Substitutions in a nanobody designed against a Photobacterium SPOR domain-containing protein

The target was a SPOR domain-containing protein from Photobacterium.

Target sequence: MVESREPQKASYEFAAAPETGFTVQVLGLSQNNGFAPYVAKLPGQQPVWINQKTYREKPWYTLLYGHFKTVEEAQAAIQQLPGDIQSFGPFVRSLAKIHQSPEPKLTKVN

Starting nanobody (VHH), numbered sequentially along the chain: QVQLVESGGGLVQAEGSLRLSCLVSGDIFSEYALGWYRQAPGKQREFVARITWDDITLYADSVRGRFTISKDNSKKTLYLQMGSLQPEDTAVYYCRLTGVGSYWGQGTQVTVSS

Here is the predicted structure of the unmutated complex.
């Protein structure tokens, strides 16, 4: 019998991100080893996560910036990002909908 | 590879209406945003409107109440319904997709005459 290693689902959901409110998707990468220079440019008073998803049998990673109560607050935060970050076309996402995704894999990076 | 092709631009009288379309083709990541930007002669390109794959919309203040962004997922098409057009809306309008990477269309000209 192969022992199944259960991810600590409760610790991901507890430690990774709140289940309500909004965040900003900054950019996505096909590998999880390129985000450091972009994280370094984000203002330091907001949480930052990397979300891993599967697309066409391959992993994809998106950088999520901030926790905001409303869409309007998240949109305003986009306007305060450095210009080269804004050039990626960041957009608002619902944290509730992220948590409704099958198997969310959020990792806090700050 | 993603391609965006705008259409629907043209000459219209002030107070008139136009509907722009943007056909999206290629392999896109499912968590994306689609938007419209415009550039008038001698001005910088400016944001007009955005809609995310899960239907969060945002409008620039200058177009709020006059323009409506929408999408049809089955047709892979983004729309901009423009009403109450004024000469200041004259510009080249560009479609943009963001999410993983960033892609621009080649633009469609809208000219609003008085």
């Amino acid at each position: 019998m192969v022992e199944s290693r259960e991810p600590q689902k409760a610790s991901y959901e507890f430690a990774a991100a709140p289940e309500t409110g909004f965040t900003v998707q900054v950019l996505g990468l096909s590998q999880n080893n390129g985000f450091a220079p972009y994280v370094a440019k984000l203002p330091g008073q907001q949480p930052v996560w990397i979300n891993q998803k599967t697309y066409r049998e391959k992993p994809w990673y998106t950088l999520l910036y901030g926790h905001f109560k409303t869409v309007e607050e998240a949109q305003a935060a986009i306007q305060q990002l450095p210009g080269d970050i804004q050039s990626f076309g960041p957009f608002v996402r619902s944290l509730a909908k992220i948590h409704q995704s099958p198997e969310p894999k959020l990792t806090k990076v700050n | 590879q993603v391609q965006l092709v705008e259409s629907g631009g043209g000459l219209v009288q002030a107070e008139g209406s136009l509907r722009l379309s943007c056909l999206v083709s290629g392999d896109i990541f499912s968590e994306y945003a689609l938007g419209w930007y415009r550039q008038a002669p001698g001005k910088q390109r400016e944001f007009v409107a955005r809609i995310t794959w899960d239907d969060i919309t945002l409008y620039a203040d200058s177009v709020r109440g006059r323009f409506t962004i929408s999408k049809d997922n089955s047709k892979k098409t983004l729309y901009l319904q423009m009403g109450s057009l004024q000469p200041e809306d004259t510009a080249v309008y560009y479609c943009r997709l963001t999410g993983v990477g960033s892609y621009w269309g080649q633009g469609t000209q809208v000219t609003v005459s008085s």

None of the binders was made or assayed, and all structures and binding effects are computed predictions.

The first mutant carried T to N at position 98, in the binder's CDR3. With this substitution in place, predicted binding fell. T98 had rested against target G89 and hydrogen-bonded to its backbone. Asparagine contacted target G89 and F91 but did not form that bond, and binder D27 also lost a hydrogen bond to target Y55. These losses may have outweighed the added contact. The starting design remained the baseline.

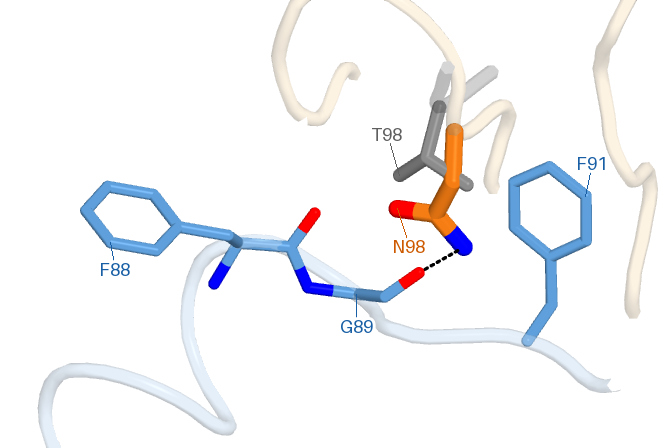
T to N at position 98, with the old side chain in gray, the new one in orange and target F88, G89 and F91 in blue. In every panel, a dashed line is a polar contact in that particular model; some don't hold up in repeat predictions, and the text doesn't count them.

Relative to the baseline, G to T at position 99 in CDR3 was predicted to disfavor complex formation. G99 had made a main-chain hydrogen bond with target G28, whereas threonine only grazed target Q25. A side chain that branches so close to the backbone may have hindered the loop's approach. Binder T98 gained contact with target F91, but the substitution was not kept.

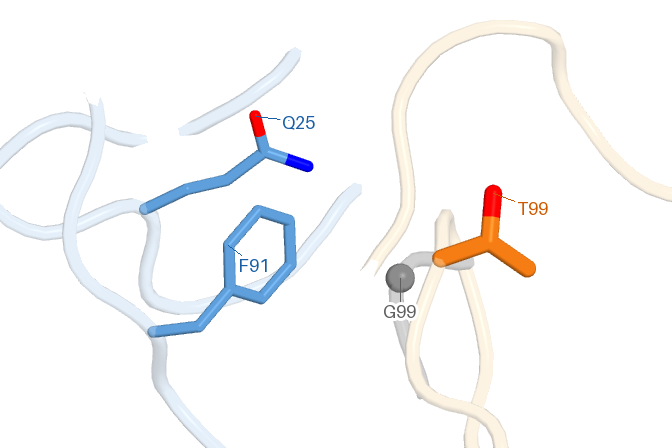
G to T at position 99, shown with target Q25 and F91.

For D to N at position 54, in CDR2, modelled binding went down sharply. D54 had lain against target K97, and the asparagine mutant could not be placed reliably, so its contacts offered no explanation. Because the two side chains are nearly the same size, the loss of negative charge near the lysine was a plausible cause. D54 was retained.

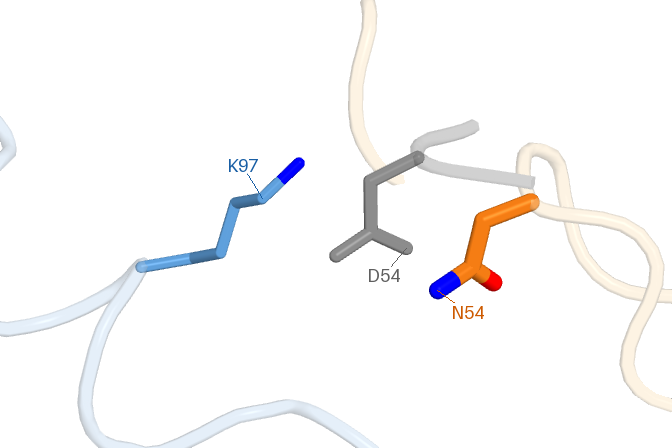
D to N at position 54, shown with target K97.

With V to I at position 100 in CDR3, predicted binding stayed about level. Valine had contacted target G28 and W60, and the larger isoleucine lay against target Y55 and W60. Elsewhere, the hydrogen bonds from CDR1 to target Y55 were rearranged, and binder D54 gained a salt bridge with target K97. The aromatic patch appeared to accept an extra methyl group without net benefit, and the baseline was unchanged.

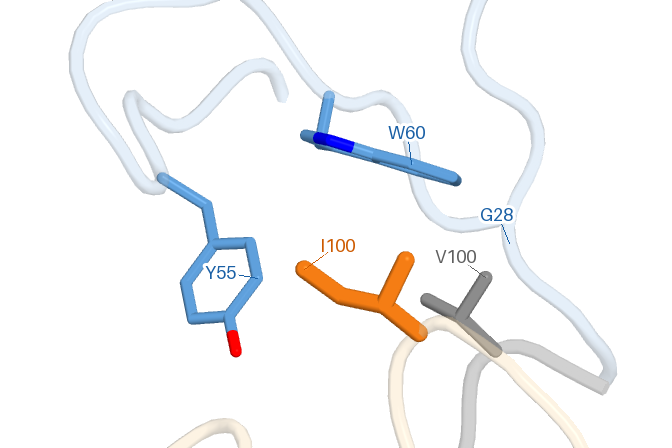
V to I at position 100, shown with target G28, Y55 and W60.

Compared with the baseline, T to R at position 98 seemed to strongly disfavor the modelled complex. Threonine had fitted against target G89 and bonded to its backbone, but no dependable arrangement emerged for the arginine mutant. A long, charged side chain may have been hard to accommodate so near the target's main chain. The mutant was set aside.

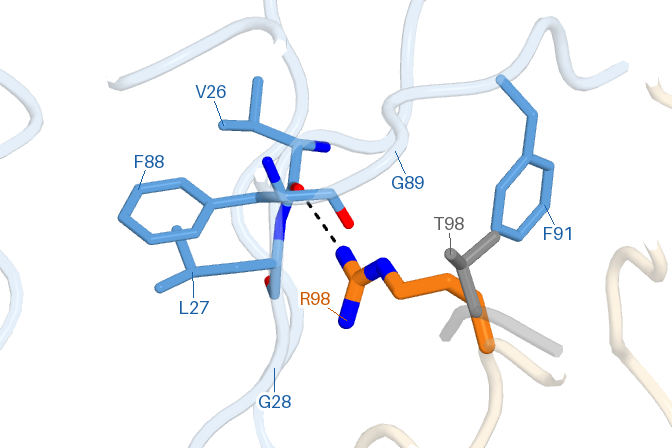
T to R at position 98, shown with target V26, L27, G28, F88, G89 and F91.

For L to D at position 58, in CDR2, predicted binding went up by a large margin. Both residues lay against target Q75, a polar helix residue that may be better matched by a polar neighbor than by leucine. Binder R50 gained contact with target F91, binder D54 formed a salt bridge with target K97, and binder V100 reached target Y55. Meanwhile, CDR1 lost two hydrogen bonds to target Y55 and some contact with target K53, so no single interaction clearly accounted for the gain. This mutant became the baseline.

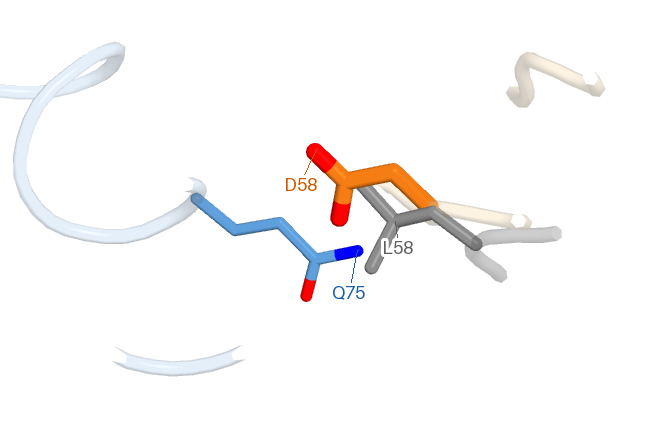
L to D at position 58, shown with target Q75.

With D to P at position 54, computed binding fell steeply. Aspartate had made both close contact and a salt bridge with target K97, while proline kept no consistent contact with the target. Contacts between binder W53 and target R93, and between binder D27 and target R56, were also lost. Besides removing the charge, proline restricts the backbone and may have distorted CDR2. It was not adopted.

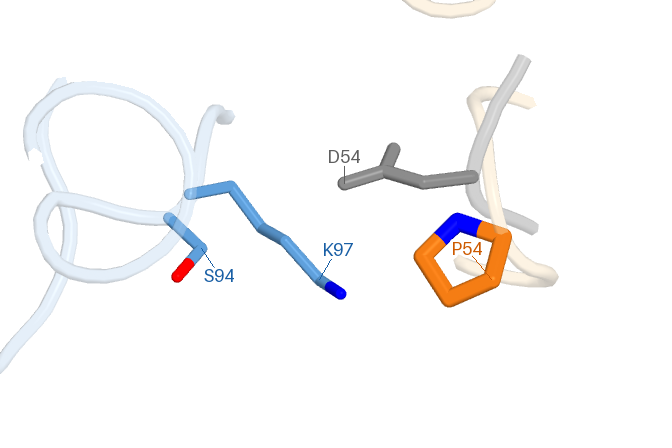
D to P at position 54, shown with target S94 and K97.

Relative to the baseline, D to E at position 54 was predicted to favor complex formation. Glutamate stayed against target K97, although without the salt bridge, and also reached target S94 and hydrogen-bonded to its backbone. Binder D27 lost some contact with target R56. The extra methylene probably brought a new partner within range while preserving negative charge near a basic surface. E54 was carried forward with D58.

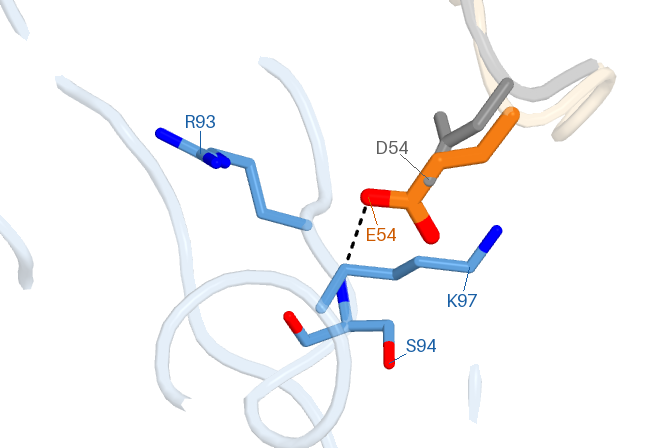
D to E at position 54, shown with target R93, S94 and K97.

The next mutant combined F to D at position 29 in CDR1 with W to Y at position 53 in CDR2, and predicted binding went up. F29 had leaned on target K53 and Y55; aspartate kept the Y55 contact and formed a salt bridge with K53. W53 had only brushed target R93 in this baseline, whereas tyrosine lay against it and made a hydrogen bond. Binder D27 also gained a main-chain hydrogen bond to target Y55. Each substitution gave a basic target residue a polar partner, but their contributions could not be separated. Both entered the baseline.

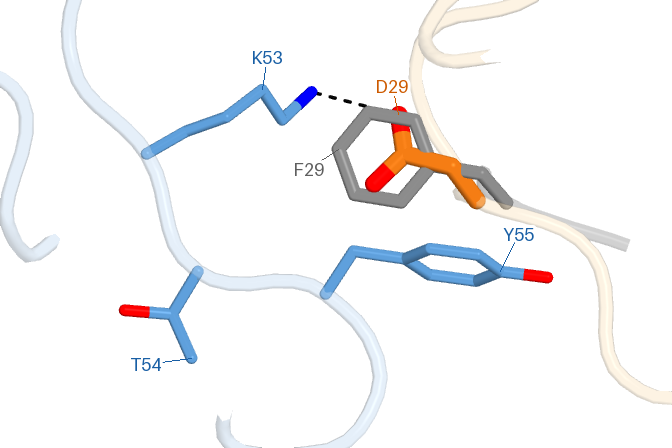
F to D at position 29, shown with target K53, T54 and Y55.

With T to F at position 52 in CDR2 and V to L at position 100 in CDR3, modelled binding fell markedly. Phenylalanine kept threonine's contact with target F91 and added target V92, while leucine retained target Y55 and W60 but lost K53. Despite some gains elsewhere, binder R50 no longer rested on target F91, and the hydrogen bonds from binder Y53 to target R93 and from binder E31 to target S101 disappeared. The bulky ring may have displaced its neighbors, although either substitution could have been responsible. Neither was kept.

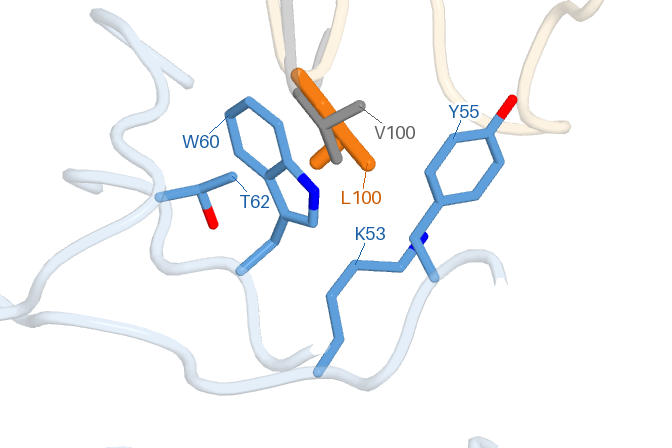
V to L at position 100, shown with target K53, Y55, W60 and T62.

Against the baseline, G to Q at position 99 seemed to leave predicted complex formation unaffected. Glutamine preserved glycine's main-chain hydrogen bond to target Q25 and added a hydrogen bond to target Y55. Unlike threonine, it does not branch next to the backbone, which might explain why it was tolerated, though the two were tried on different baselines. G99 was retained.

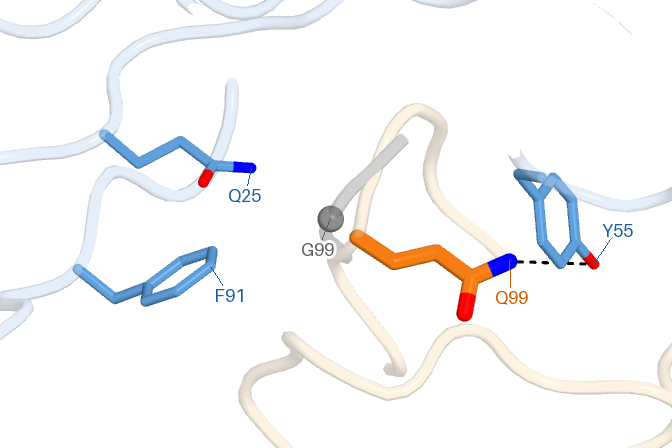
G to Q at position 99, shown with target Q25, Y55 and F91.

For G to K at position 101, in CDR3, computed binding stayed about the same. Glycine had scarcely reached target W60, whereas lysine lay against it. As in the preceding mutant, binder R96 gained a hydrogen bond to the backbone of target F88, and binder T98 settled against target F91. The added contacts brought no evident advantage, and the baseline stood.

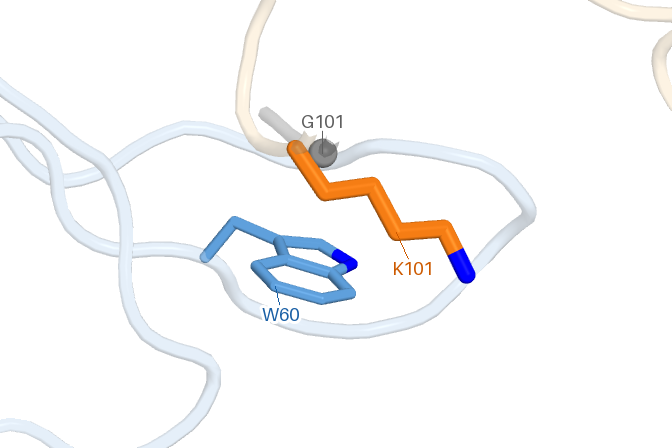
G to K at position 101, shown with target W60.

With D to S at position 27 in CDR1 and Y to F at position 53 in CDR2, predicted binding held level. Serine kept the main-chain hydrogen bond to target R56 but lost the salt bridge to it and the bond to target Y55. Phenylalanine, lacking the hydroxyl, no longer hydrogen-bonded to target R93, yet stayed against it and also met target K97. These polar interactions therefore seemed dispensable or replaceable. The pair was not carried forward.

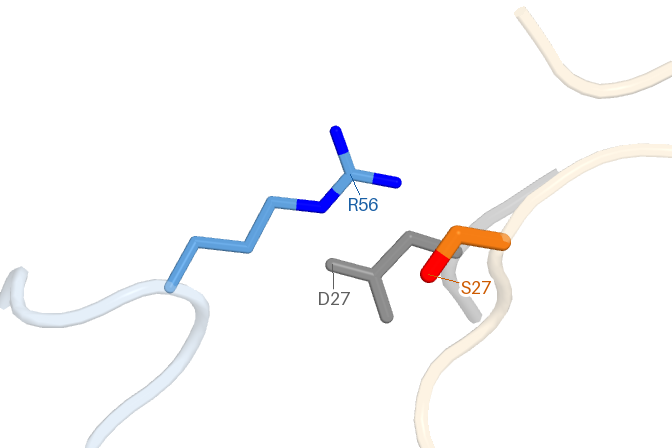
D to S at position 27, shown with target R56.

Relative to the baseline, E to G at position 31 together with A to M at position 33, both in CDR1, was predicted to disfavor complex formation. E31 had formed salt bridges with target K53 and R93 and a hydrogen bond with target S101, and glycine left only glancing contacts. Methionine kept alanine's contact with target F91 and extended to target G89, while binder Y53 lost its hold on target R93. Removal of the acid between two basic residues was a likely cause, but an effect of methionine could not be excluded. Both substitutions were discarded.

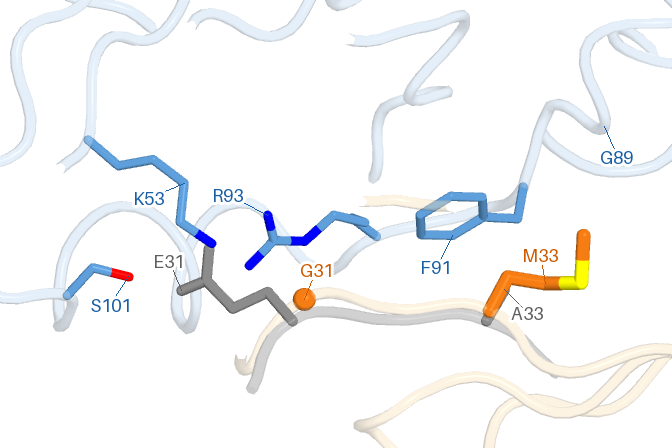
E to G at position 31 and A to M at position 33, shown with target K53, G89, F91, R93 and S101.

For R to G at position 96, in CDR3, modelled binding went down greatly. Arginine had hydrogen-bonded to the backbone of target S87, and glycine made no stable contact. Binder E31 and Y53 also ceased to rest against target R93, and E31 lost its bond to target S101. The spread of these losses suggested that R96 helped to position the binding loops as well as making its own bond. Arginine was retained.

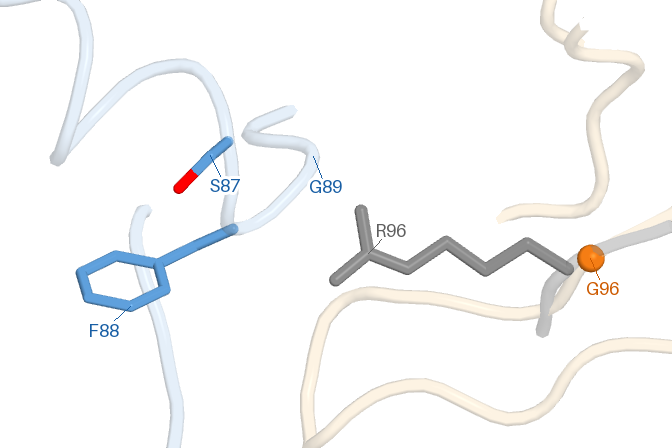
R to G at position 96, shown with target S87, F88 and G89.

With D to H at position 58, predicted binding remained about level. Histidine lay against target Q75 as aspartate had, and no other contacts changed. This suggested that the earlier gain at this position owed more to replacing leucine with a polar residue than to negative charge itself. D58 stayed in the baseline.

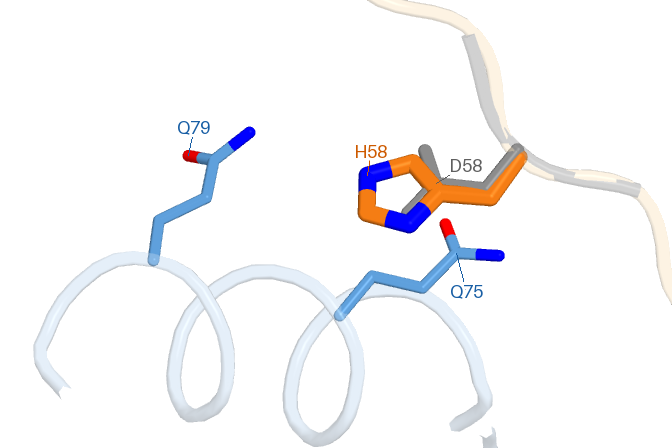
D to H at position 58, shown with target Q75 and Q79.

Compared with the baseline, R to Y at position 50 with Y to W at position 53, both in CDR2, seemed to have little effect on predicted complex formation. Y50 kept arginine's contact with target F91 and hydrogen-bonded to the target backbone at V92 instead of P90. W53 lost the hydrogen bond to target R93 but lay against both R93 and K97. The exchanges may have roughly balanced, and neither was adopted.

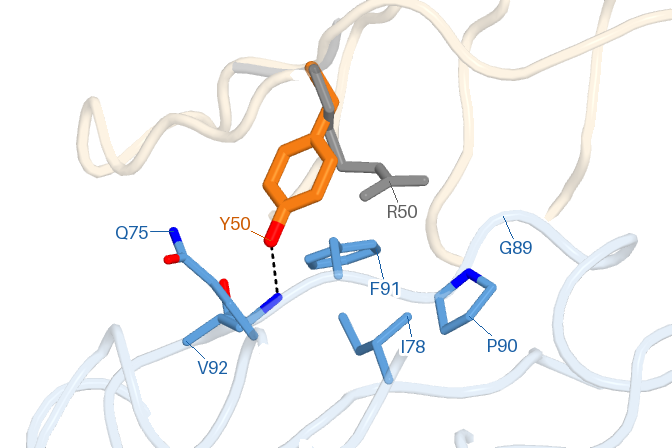
R to Y at position 50, shown with target Q75, I78, G89, P90, F91 and V92.

When T to N at position 98 was made again on the current baseline, computed binding stayed essentially unchanged. Here threonine only skimmed target F88, G89 and F91, and asparagine rested on F91. In contrast to the starting design, there was no hydrogen bond to target G89 to lose, which may explain why the same substitution now carried no clear cost. T98 was retained.

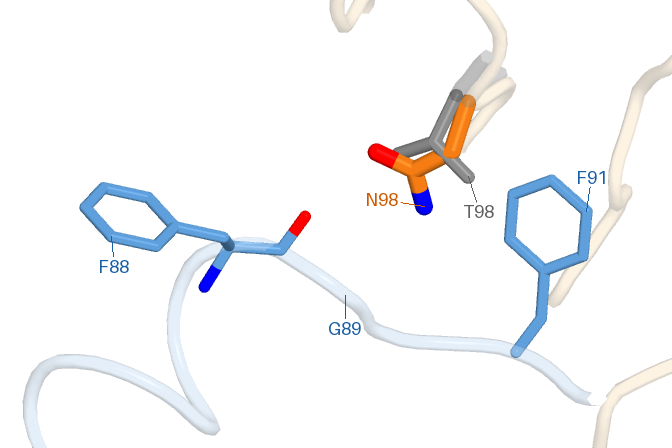
T to N at position 98, shown with target F88, G89 and F91.

With D to F at position 29 and D to L at position 58, which restored two starting residues, predicted binding fell sharply. Phenylalanine contacted target K53 and Y55 but could not form aspartate's salt bridge with K53. Leucine still met target Q75, but contacts from binder R50 to target F91 and from binder V100 to target K53 were lost, as was a hydrogen bond from binder E54 to target S94. The result agreed with the earlier gains without isolating either position, and both aspartates were kept.

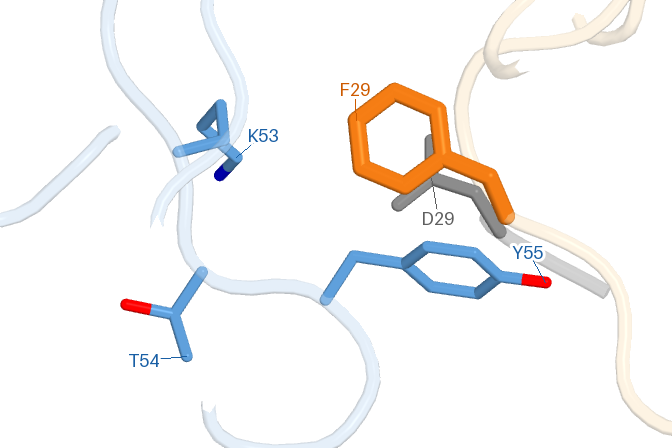
D to F at position 29, shown with target K53, T54 and Y55.

The best design overall carried F to D at position 29, W to Y at position 53, D to E at position 54 and L to D at position 58. It was predicted to bind far better than the starting nanobody, and its interface was modelled with confidence.

Final sequence: QVQLVESGGGLVQAEGSLRLSCLVSGDIDSEYALGWYRQAPGKQREFVARITYEDITDYADSVRGRFTISKDNSKKTLYLQMGSLQPEDTAVYYCRLTGVGSYWGQGTQVTVSS

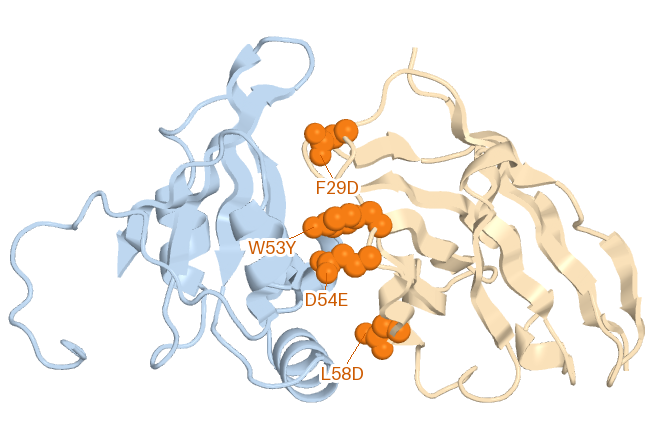
The whole final complex, with the target in pale blue, the binder in pale orange and the side chains that differ from the start as orange spheres.

Taken together, the predictions favored a binder that met the target's basic and polar residues with acidic and polar side chains. The clearest preferences lay in CDR2. Position 54 did best with an acid, glutamate more than aspartate, beside target S94 and K97, and position 58 with aspartate or histidine rather than leucine against target Q75. In CDR3, the predictions strongly favored keeping R96, which bonded to the backbone of target S87. Acids at binder positions 29 and 31, facing target K53 and R93, were also supported, though only by paired substitutions.

Around these polar sites, the favored design placed binder A33, R50 and T52 against target F91, an aromatic residue at position 53 against target R93, and valine at position 100 against target Y55 and W60. The predictions argued against asparagine or proline at 54, leucine at 58, glycine at 96 and, in the starting design, arginine or asparagine at 98 and threonine at 99. They also disfavored the binder pairs F52 with L100 and G31 with M33. Simply adding contacts through larger side chains at positions 98 to 101 brought no predicted benefit.